The target is a cyclase/dehydrase from Actinomycetes.

Target sequence: MPTRVLVNTFHVAADPKEVFDHLATPESYVGLSPLVVAVRDVDRSDPDVVRYTSIERFAFGPFRYDNPIAVTLRTDGLAVYGEVRSPGRVRMRYRFDLSPEDGGTRVEDRLELTAPWFLTRFAAGQARRVQLARAGILAERLAVRTG

Starting minibinder sequence: DDDDDETLTEEEFIRLAEEELGGNPKKVRRFKKIVRKAMRAMKPEDMRQVTYFLLQALAQLADQ

Predicted complex (target, then binder):
């Protein structure tokens, strides 16, 4: 039963609505999840769920491989959540919970990962690196800056 | 040592492929070619990414 749960909690210096709007927009994930280079085929026909394809790029020297990843995105109040289906039967349930706190928003980033037994440790390691990277990128993107 | 647990050698990939592909010699040969090609192009800093990519490819071949 190879299920892993990964949680990261961090602060973003922006109003909860601003953070919510960013995370609820599929196109915002380009460069937020470091390997994601494009979002395609955004389907909003169902009012309850946005479905889209995320393109992850793997690069090794001169070689480049673009993998399509199926994503659903749902909202509940200030929460953004859904499912991700990656190649190799790697599946994640993701959830961002947002709450106000001094100076901005507290973000809880929760991932539940399921994968074949030989993949689970490797997928969890990759997922954790993505989770930590996106916290930093999101905080930088949305920090209010008036010059 | 968490970093060592997130990579595999070519030999480890081949043993895993023979196990997971259920004695299908065409699939095993196909995967060996992919592993050799990817690892020839790999730099040390790519080790984890290549490992994860190859394991995803293995899982997909096993599902066919």
């Amino acid at each position: 039963m190879p299920t892993r749960v990964l949680v990261n909690t961090f602060h973003v210096a922006a109003d909860p609505k601003e953070v919510f709007d960013h995370l609820a927009t599929p196109e915002s994930y380009v460069g937020l999840s470091p390997l994601v280079v494009a979002v395609r085929d955004v389907d909003r026909s169902d009012p309850d769920v946005v479905r889209y394809t995320s393109i992850e790029r793997f690069a090794f020297g001169p070689f480049r491989y673009d993998n399509p990843i199926a994503v659903t995105l749902r909202t509940d109040g200030l929460a953004v959540y859904g499912e991700v289906r990656s190649p190799g039967r790697v599946r994640m349930r993701y959830r961002f919970d947002l709450s106000p706190e001094d100076g901005g928003t507290r973000v809880e980033d929760r991932l539940e990962l399921t994968a074949p037994w030989f993949l689970t440790r490797f997928a969890a390691g990759q997922a954790r690196r993505v989770q930590l990277a996106r916290a930093g990128i999101l905080a930088e993107r949305l920090a209010v800056r008036t010059g | 040592d968490d970093d060592d647990d997130e990579t595999l050698t070519e030999e480890e990939f081949i043993r895993l492929a023979e196990e997971e592909l259920g004695g299908n010699p065409k699939k095993v040969r196909r995967f060996k070619k992919i592993v050799r090609k990817a690892m020839r192009a790999m730099k040390p800093e790519d080790m984890r990414q290549v490992t994860y990519f190859l394991l995803q490819a293995l899982a997909q071949l096993a599902d066919q």

All structures and binding effects described here are predicted by computation, and none has been measured.

## Mutant 1

Binder Gln56 hydrogen-bonds to the backbone of target Pro87, and binder Asp63 rests against target Arg89. What do Gln56 to Phe and Asp63 to Glu mean for target engagement?

Probably little change, so the starting sequence remains the working design. The new ring trades the hydrogen bond for broader packing on target Phe58, Asn67, Pro87 and Val90, while the glutamate bonds to the backbone of target Gly88. Gains and losses may cancel.

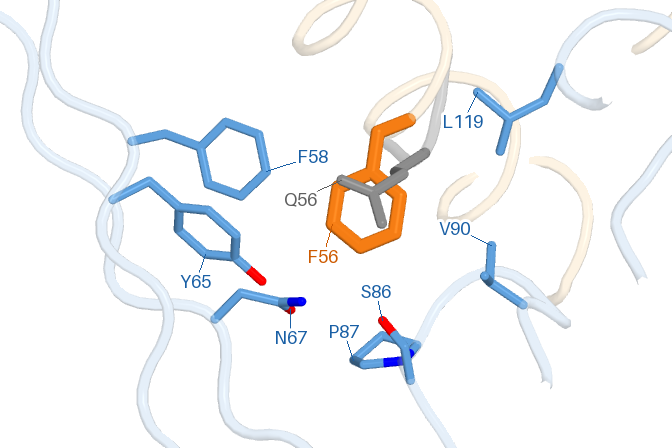
Gln56 to Phe, with the old side chain gray, the new one orange, and target residues including Phe58 and Pro87 blue. Only one of the repeated predictions is pictured each time, with dashes for its possible hydrogen bonds; a bond that most other predictions lack is treated as absent in the text.

## Mutant 2

Binder Leu8 touches target Phe122, and binder Asp46 touches target Phe60. Would a mutant with Leu8 to Met and Asp46 to Ile bind less well than the working design?

Yes, far less well by prediction. No reliable bound structure emerges, so contacts cannot show which mutation is responsible.

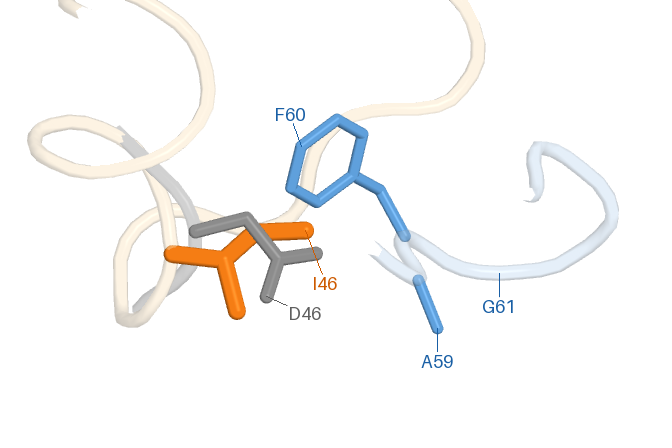
Asp46 to Ile beside target Ala59, Phe60 and Gly61.

## Mutant 3

Binder Leu8 and Leu55 share target Phe122, with Leu55 also meeting target Leu119. Binder Phe53 sits among target Phe58, Phe60 and Tyr65. Would Leu8 to Val, Phe53 to Tyr and Leu55 to Arg help or hurt?

They are predicted to hurt badly, leaving the binder's placement uncertain. A charged arginine on a hydrophobic patch is a plausible cause, though it is not tested alone.

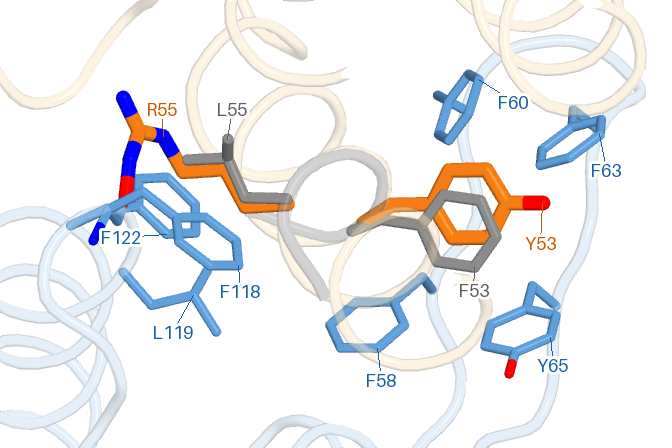
Phe53 to Tyr and Leu55 to Arg, with target Phe58, Phe60, Leu119 and Phe122.

## Mutant 4

Binder Asp5 makes a backbone hydrogen bond with target Arg121, while binder Gln49 and Gln56 meet target Phe60 and Pro87, respectively. What is the expected outcome of Asp5 to His, Gln49 to Asn and Gln56 to Val?

Binding is likely comparable, and the working design stands. The histidine only grazes the target, but the asparagine bonds to the backbone of target Ala59 and the valine contacts target Pro87 and Leu119. Again, the hydrogen bond from binder position 56 seems replaceable.

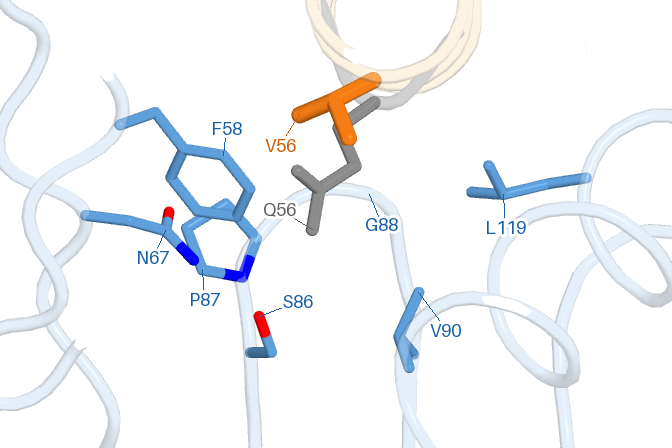
Gln56 to Val near target Pro87 and Leu119.

## Mutant 5

Binder Asp5, in the opening loop, has its backbone bond with target Arg121. Binder Gln60, in helix 3, only brushes target Pro87 and Gly88. How would Asp5 to Pro and Gln60 to Glu affect engagement?

It probably strengthens, and both mutations enter the working design. The glutamate settles against target Pro87 and Gly88, hydrogen-bonding to the latter's backbone, and the proline preserves the bond with target Arg121. One may anchor the helix while the other stiffens the loop, but their contributions cannot be separated.

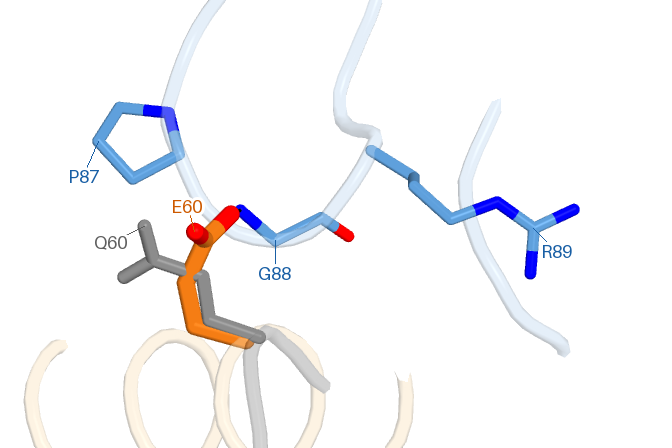
Gln60 to Glu beside target Pro87, Gly88 and Arg89.

## Mutant 6

Binder Leu16 lies against target Trp117 and Phe118, binder Gln56 against target Pro87 and Leu119, and binder Leu58 against target Phe118. Would Leu16 to Met, Gln56 to Met and Leu58 to Ile weaken binding?

Yes, the computed loss is large. Binder Met16 and Ile58 still touch target Phe118, but the methionine leaves target Trp117, and binder Met56 now reaches only target Phe58. Loosening two separate patches may explain the cost.

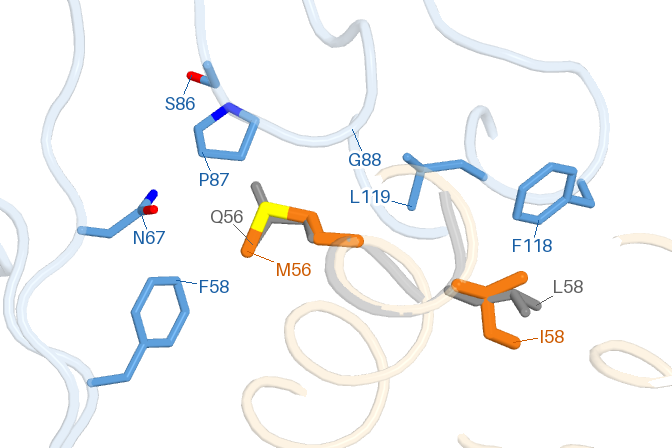
Gln56 to Met and Leu58 to Ile, with target Phe58, Pro87 and Phe118.

## Mutant 7

Binder Lys37 contacts target Phe63, binder Gln49 now contacts target Phe58, and binder Leu55 meets target Leu119 and Phe122. Would Lys37 to Met, Gln49 to Leu and Leu55 to Met help or hurt?

They are expected to hurt. Binder Leu49 keeps its partner and Met55 adds target Phe118, but binder Met37 hardly reaches target Phe63, and binder Gln56 stops packing against target Pro87. Extra hydrophobicity apparently cannot offset the altered fit.

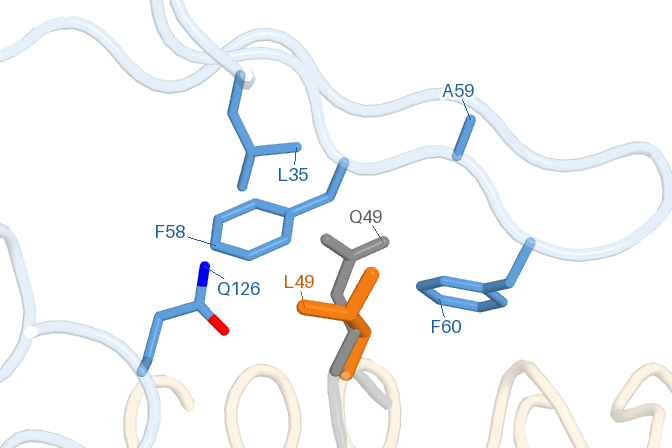
Gln49 to Leu near target Leu35, Phe58 and Phe60.

## Mutant 8

Binder Lys37 and Ala41, in helix 2, touch target Phe63, while binder Gln56 bonds to the backbone of target Pro87. What should be expected from Lys37 to Met, Ala41 to Phe and Gln56 to Glu?

Binding is likely impaired. The new ring meets target Phe63, but the methionine loses contact, and the glutamate shifts its hydrogen bond to target Asn67. Crowding by the ring or a charge in largely nonpolar surroundings could be responsible.

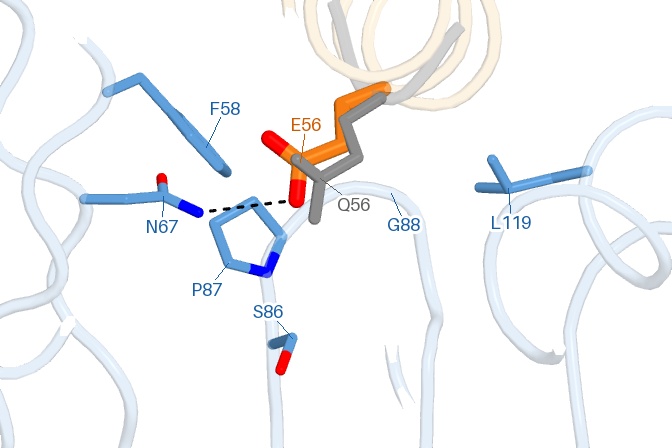
Gln56 to Glu near target Asn67 and Pro87.

## Mutant 9

Binder Glu6 forms a salt bridge with target Arg129, binder Ala38 has no stable partner, and binder Gln56 meets target Pro87 and Leu119. What follows for engagement from Glu6 to Asp, Ala38 to Val and Gln56 to Arg?

Probably much weaker engagement. Yet the aspartate pairs with target Arg121 and Arg129, the valine reaches target Phe60, and the arginine pairs with the target's own Glu56. These contacts do not explain the loss, although partly burying an arginine may be costly.

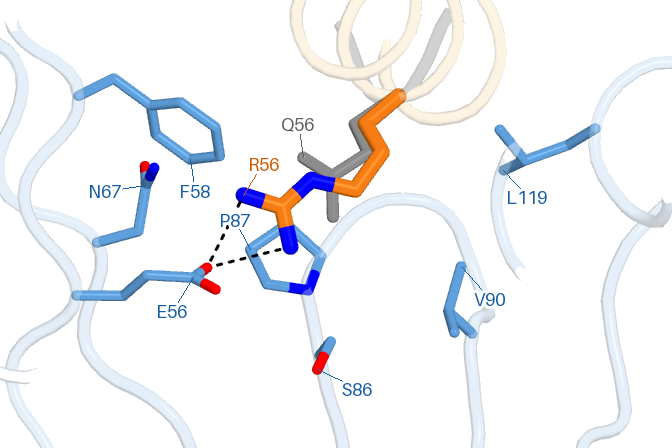
Binder Gln56 to Arg, with target Glu56, Phe58 and Pro87.

## Mutant 10

Binder Thr7 skims target Phe122, and binder Leu16 covers target Trp117 and Phe118. Binder Tyr52 nestles among target Phe58, Leu119, Phe122, Ala123 and Gln126. Would a mutant with Thr7 to Asn, Leu16 to Lys and Tyr52 to Phe bind less well?

Yes, far less well in the model, which yields no dependable complex. A charge replacing leucine against aromatic rings, or the missing tyrosine hydroxyl, might be the cause.

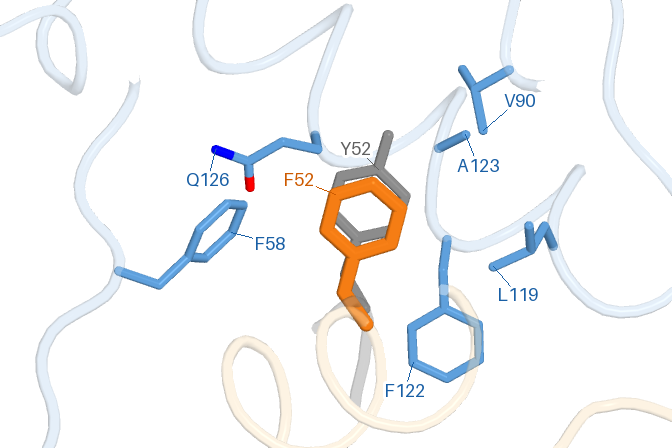
Tyr52 to Phe among target Leu119, Phe122, Ala123 and Gln126.

## Mutant 11

Binder Glu6 pairs with target Arg129, binder Leu8 touches target Phe122, and binder Glu60 bonds to target Gly88. Would Glu6 to Ser, Leu8 to Phe and Glu60 to Ser help or hurt?

They probably hurt greatly. Binder Ser6 and Phe8 both touch target Phe122, but the salt bridge is gone and binder Ser60 scarcely reaches the target. Binder Pro5 and Gln56 also lose their hydrogen bonds, suggesting that polar anchors matter collectively.

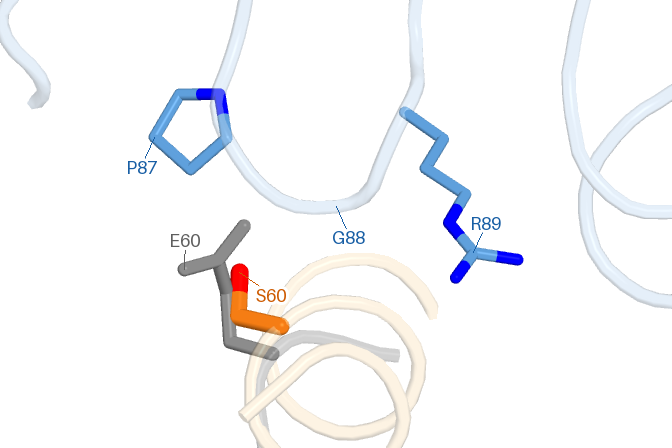
Glu60 to Ser beside target Pro87 and Gly88.

## Mutant 12

Binder Lys37 leans on target Phe63, binder Ala38 lacks a lasting contact, and binder Asp63 meets target Arg89. What binding outcome is expected from Lys37 to Arg, Ala38 to Val and Asp63 to Gln?

Likely a comparable one, so none is kept. The arginine mostly withdraws from target Phe63 as the valine takes up that contact, perhaps compensating. The glutamine still lies against target Arg89.

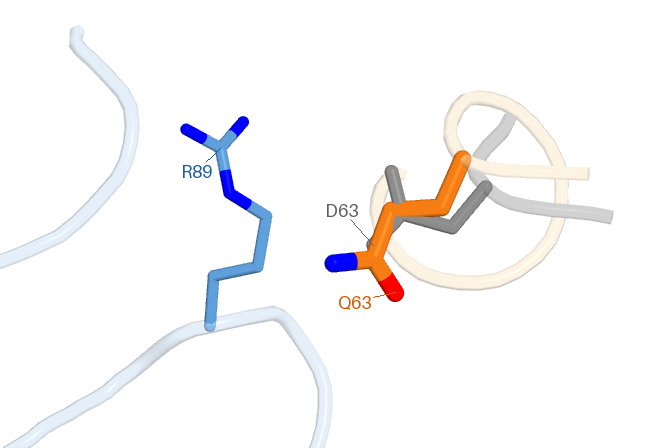
Asp63 to Gln beside target Arg89.

## Mutant 13

Binder Ala38 still lacks a partner, binder Gln49 touches target Phe58, and binder Phe53 meets target Phe58, Phe60 and Tyr65. How would Ala38 to Ile, Gln49 to Leu and Phe53 to His change engagement?

It is probably stronger, and all three join the working design. The isoleucine reaches target Phe60 and Phe63, as does binder Met42. The leucine spans target Phe58 and Phe60, and the histidine retains the old ring's partners. Fuller coverage of this aromatic cluster is a likely reason, although the same leucine in mutant 7 brings no net gain.

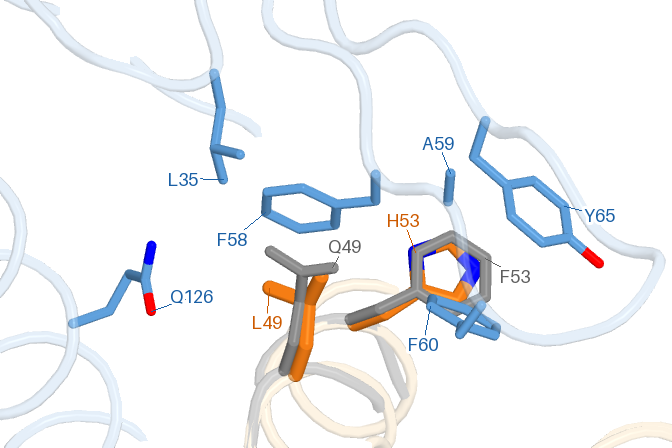
Gln49 to Leu and Phe53 to His, with target Phe58, Phe60 and Tyr65.

## Mutant 14

Binder Asp4 forms a salt bridge with target Arg121. Binder Ile38 and Asp46 share target Phe60, with the isoleucine also on target Phe63. Would Asp4 to Ser, Ile38 to Arg and Asp46 to Ile reduce binding?

Yes, sharply by prediction, and no trustworthy bound arrangement remains. Arginine may disrupt the hydrophobic packing, but Asp46 to Ile is also suspect, since mutant 2 shares it and fares similarly.

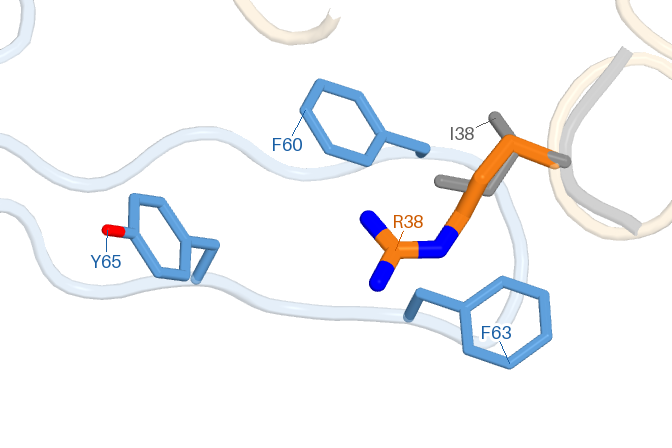
Ile38 to Arg near target Phe60, Phe63 and Tyr65.

## Mutant 15

Binder Asp2 makes no consistent target contact, while binder Asp46 and Val50, in helix 3, rest on target Phe60. Would Asp2 to Pro, Asp46 to Gln and Val50 to Ala help or hurt?

They are predicted to help, and the working design takes all three. The glutamine adds a hydrogen bond to the backbone of target Ala59, and both it and the alanine touch target Phe60. The proline stays clear of the target, and target Phe63 exchanges binder Ile38 and Met42 for Ala41. A longer, neutral side chain and a smaller neighbour may fit this target strand more closely.

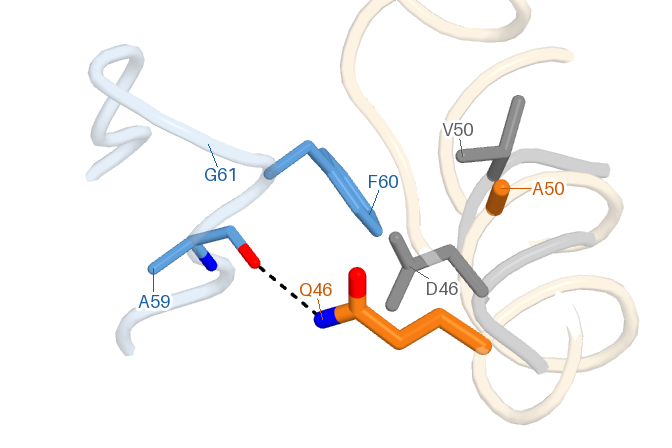
Asp46 to Gln and Val50 to Ala beside target Ala59 and Phe60.

## Mutant 16

Binder Pro5 has a backbone bond with target Arg121, while binder Lys37 and Ala50 touch target Phe63 and Phe60, respectively. What is expected of Pro5 to Gln, Lys37 to Met and Ala50 to Tyr?

Binding is likely much impaired. The glutamine keeps the backbone bond, but the methionine disengages. The tyrosine bonds to the backbone of target Ala59 and Phe60, yet binder Met42 and Gln46 lose that phenylalanine and binder Ile38 loses target Tyr65. The bulky ring may displace its neighbours.

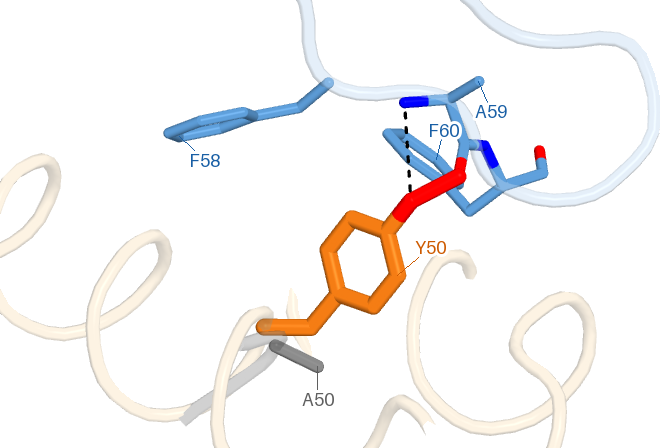
Ala50 to Tyr beside target Phe58, Ala59 and Phe60.

## Mutant 17

Binder Leu8 touches target Phe122, and binder Leu49 meets target Leu35, Phe58 and Phe60. Binder Tyr52 links target Phe58 with Leu119, Ala123 and Gln126. What would Leu8 to Tyr, Leu49 to Ile and Tyr52 to Glu do to engagement?

They probably weaken it severely. The new tyrosine retains target Phe122, but the isoleucine keeps only target Phe60. The glutamate swaps the old ring's partners for target Phe122 and a salt bridge with target Arg129, which binder Glu6 loses. Relocating a charge pair seems poor compensation for lost packing.

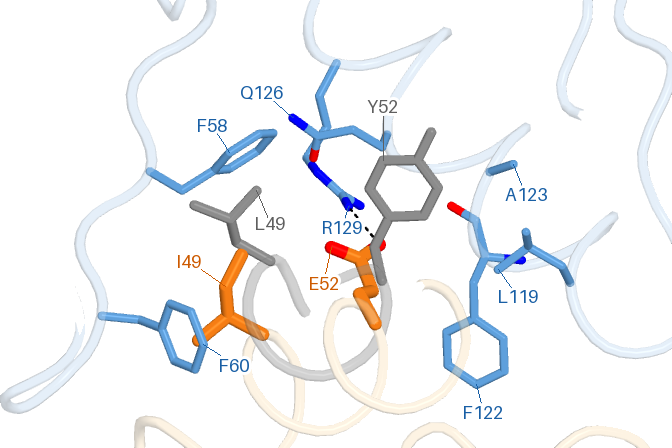
Tyr52 to Glu and Leu49 to Ile, with target Phe60, Phe122 and Arg129.

## Mutant 18

Binder Met42 and Gln46 contact target Phe60, the glutamine also bonding to target Ala59. Binder Leu55 sits against target Leu119 and Phe122. Would a mutant with Met42 to Gln, Gln46 to Met and Leu55 to Trp bind less well?

Yes, predicted binding falls steeply, and the binder cannot be placed with confidence. Methionine cannot replace the glutamine's hydrogen bond, and tryptophan may be too large, but either explanation is conjecture.

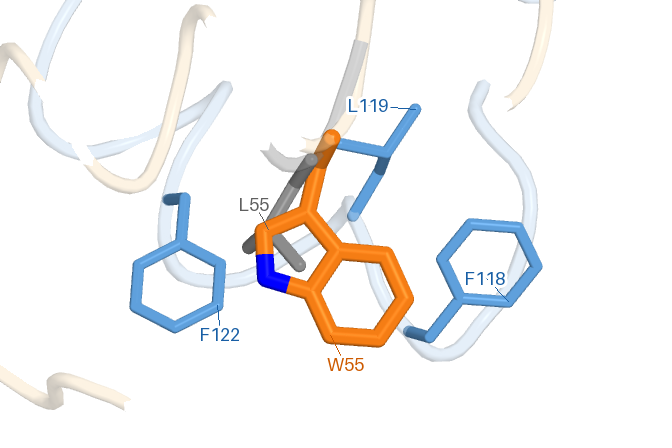
Leu55 to Trp near target Phe118, Leu119 and Phe122.

## Mutant 19

Binder Glu20, in helix 1, hydrogen-bonds to target Trp117. Binder Arg48 lies against the similarly charged target Arg129, and binder Asp63 now forms a salt bridge with target Arg89. Would Glu20 to Met, Arg48 to Ile and Asp63 to Asn help or hurt?

They are expected to hurt. The methionine touches target Phe118, but both it and binder Leu16 miss target Trp117, and the other new side chains only graze their arginines. Any relief from repulsion seems outweighed by lost contacts.

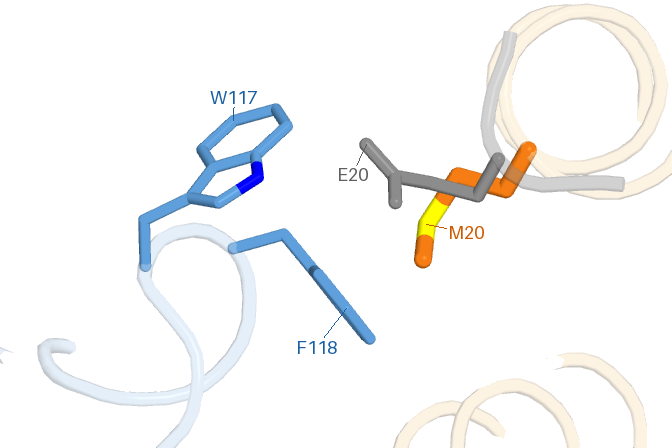
Glu20 to Met beside target Trp117 and Phe118.

## What the predictions favor

The best design overall is mutant 15, predicted to bind far better than the start. It carries Asp2 to Pro, Asp5 to Pro, Ala38 to Ile, Asp46 to Gln, Gln49 to Leu, Val50 to Ala, Phe53 to His and Gln60 to Glu.

Final sequence: DPDDPETLTEEEFIRLAEEELGGNPKKVRRFKKIVRKIMRAMKPEQMRLATYHLLQALAELADQ

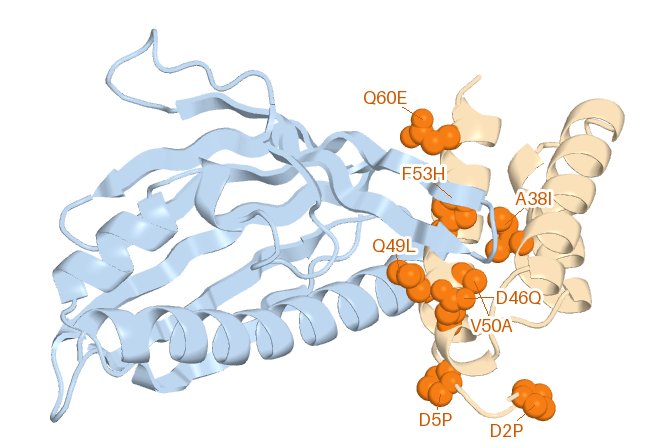
The whole final complex, with the target pale blue, the binder pale orange and side chains that differ from the start as orange spheres.

Because mutations come in groups, preferences at single positions are inferences. Against target Phe58, Phe60, Phe63 and Tyr65, the predictions favor a binder with aliphatic side chains at 38 and 49, a ring at 53, a small residue at 50 and a hydrogen-bonding glutamine at 46. Along the target helix bearing Trp117, Phe118, Leu119 and Phe122, they favor keeping binder Leu8, Leu16, Tyr52, Leu55 and Leu58.

Around these patches, they favor acidic binder residues: Glu6 for target Arg129, Glu20 for target Trp117 and Glu60 for the backbone of target Gly88. Binder position 63 appears more tolerant, and position 56 accepts glutamine, valine or phenylalanine.

The predictions argue against charges at binder positions 16, 38, 52, 55 and 56, large rings at 8, 50 and 55, and hydrophobic replacements at 46. Above all, they favor new contacts that leave the packing on both aromatic patches largely intact.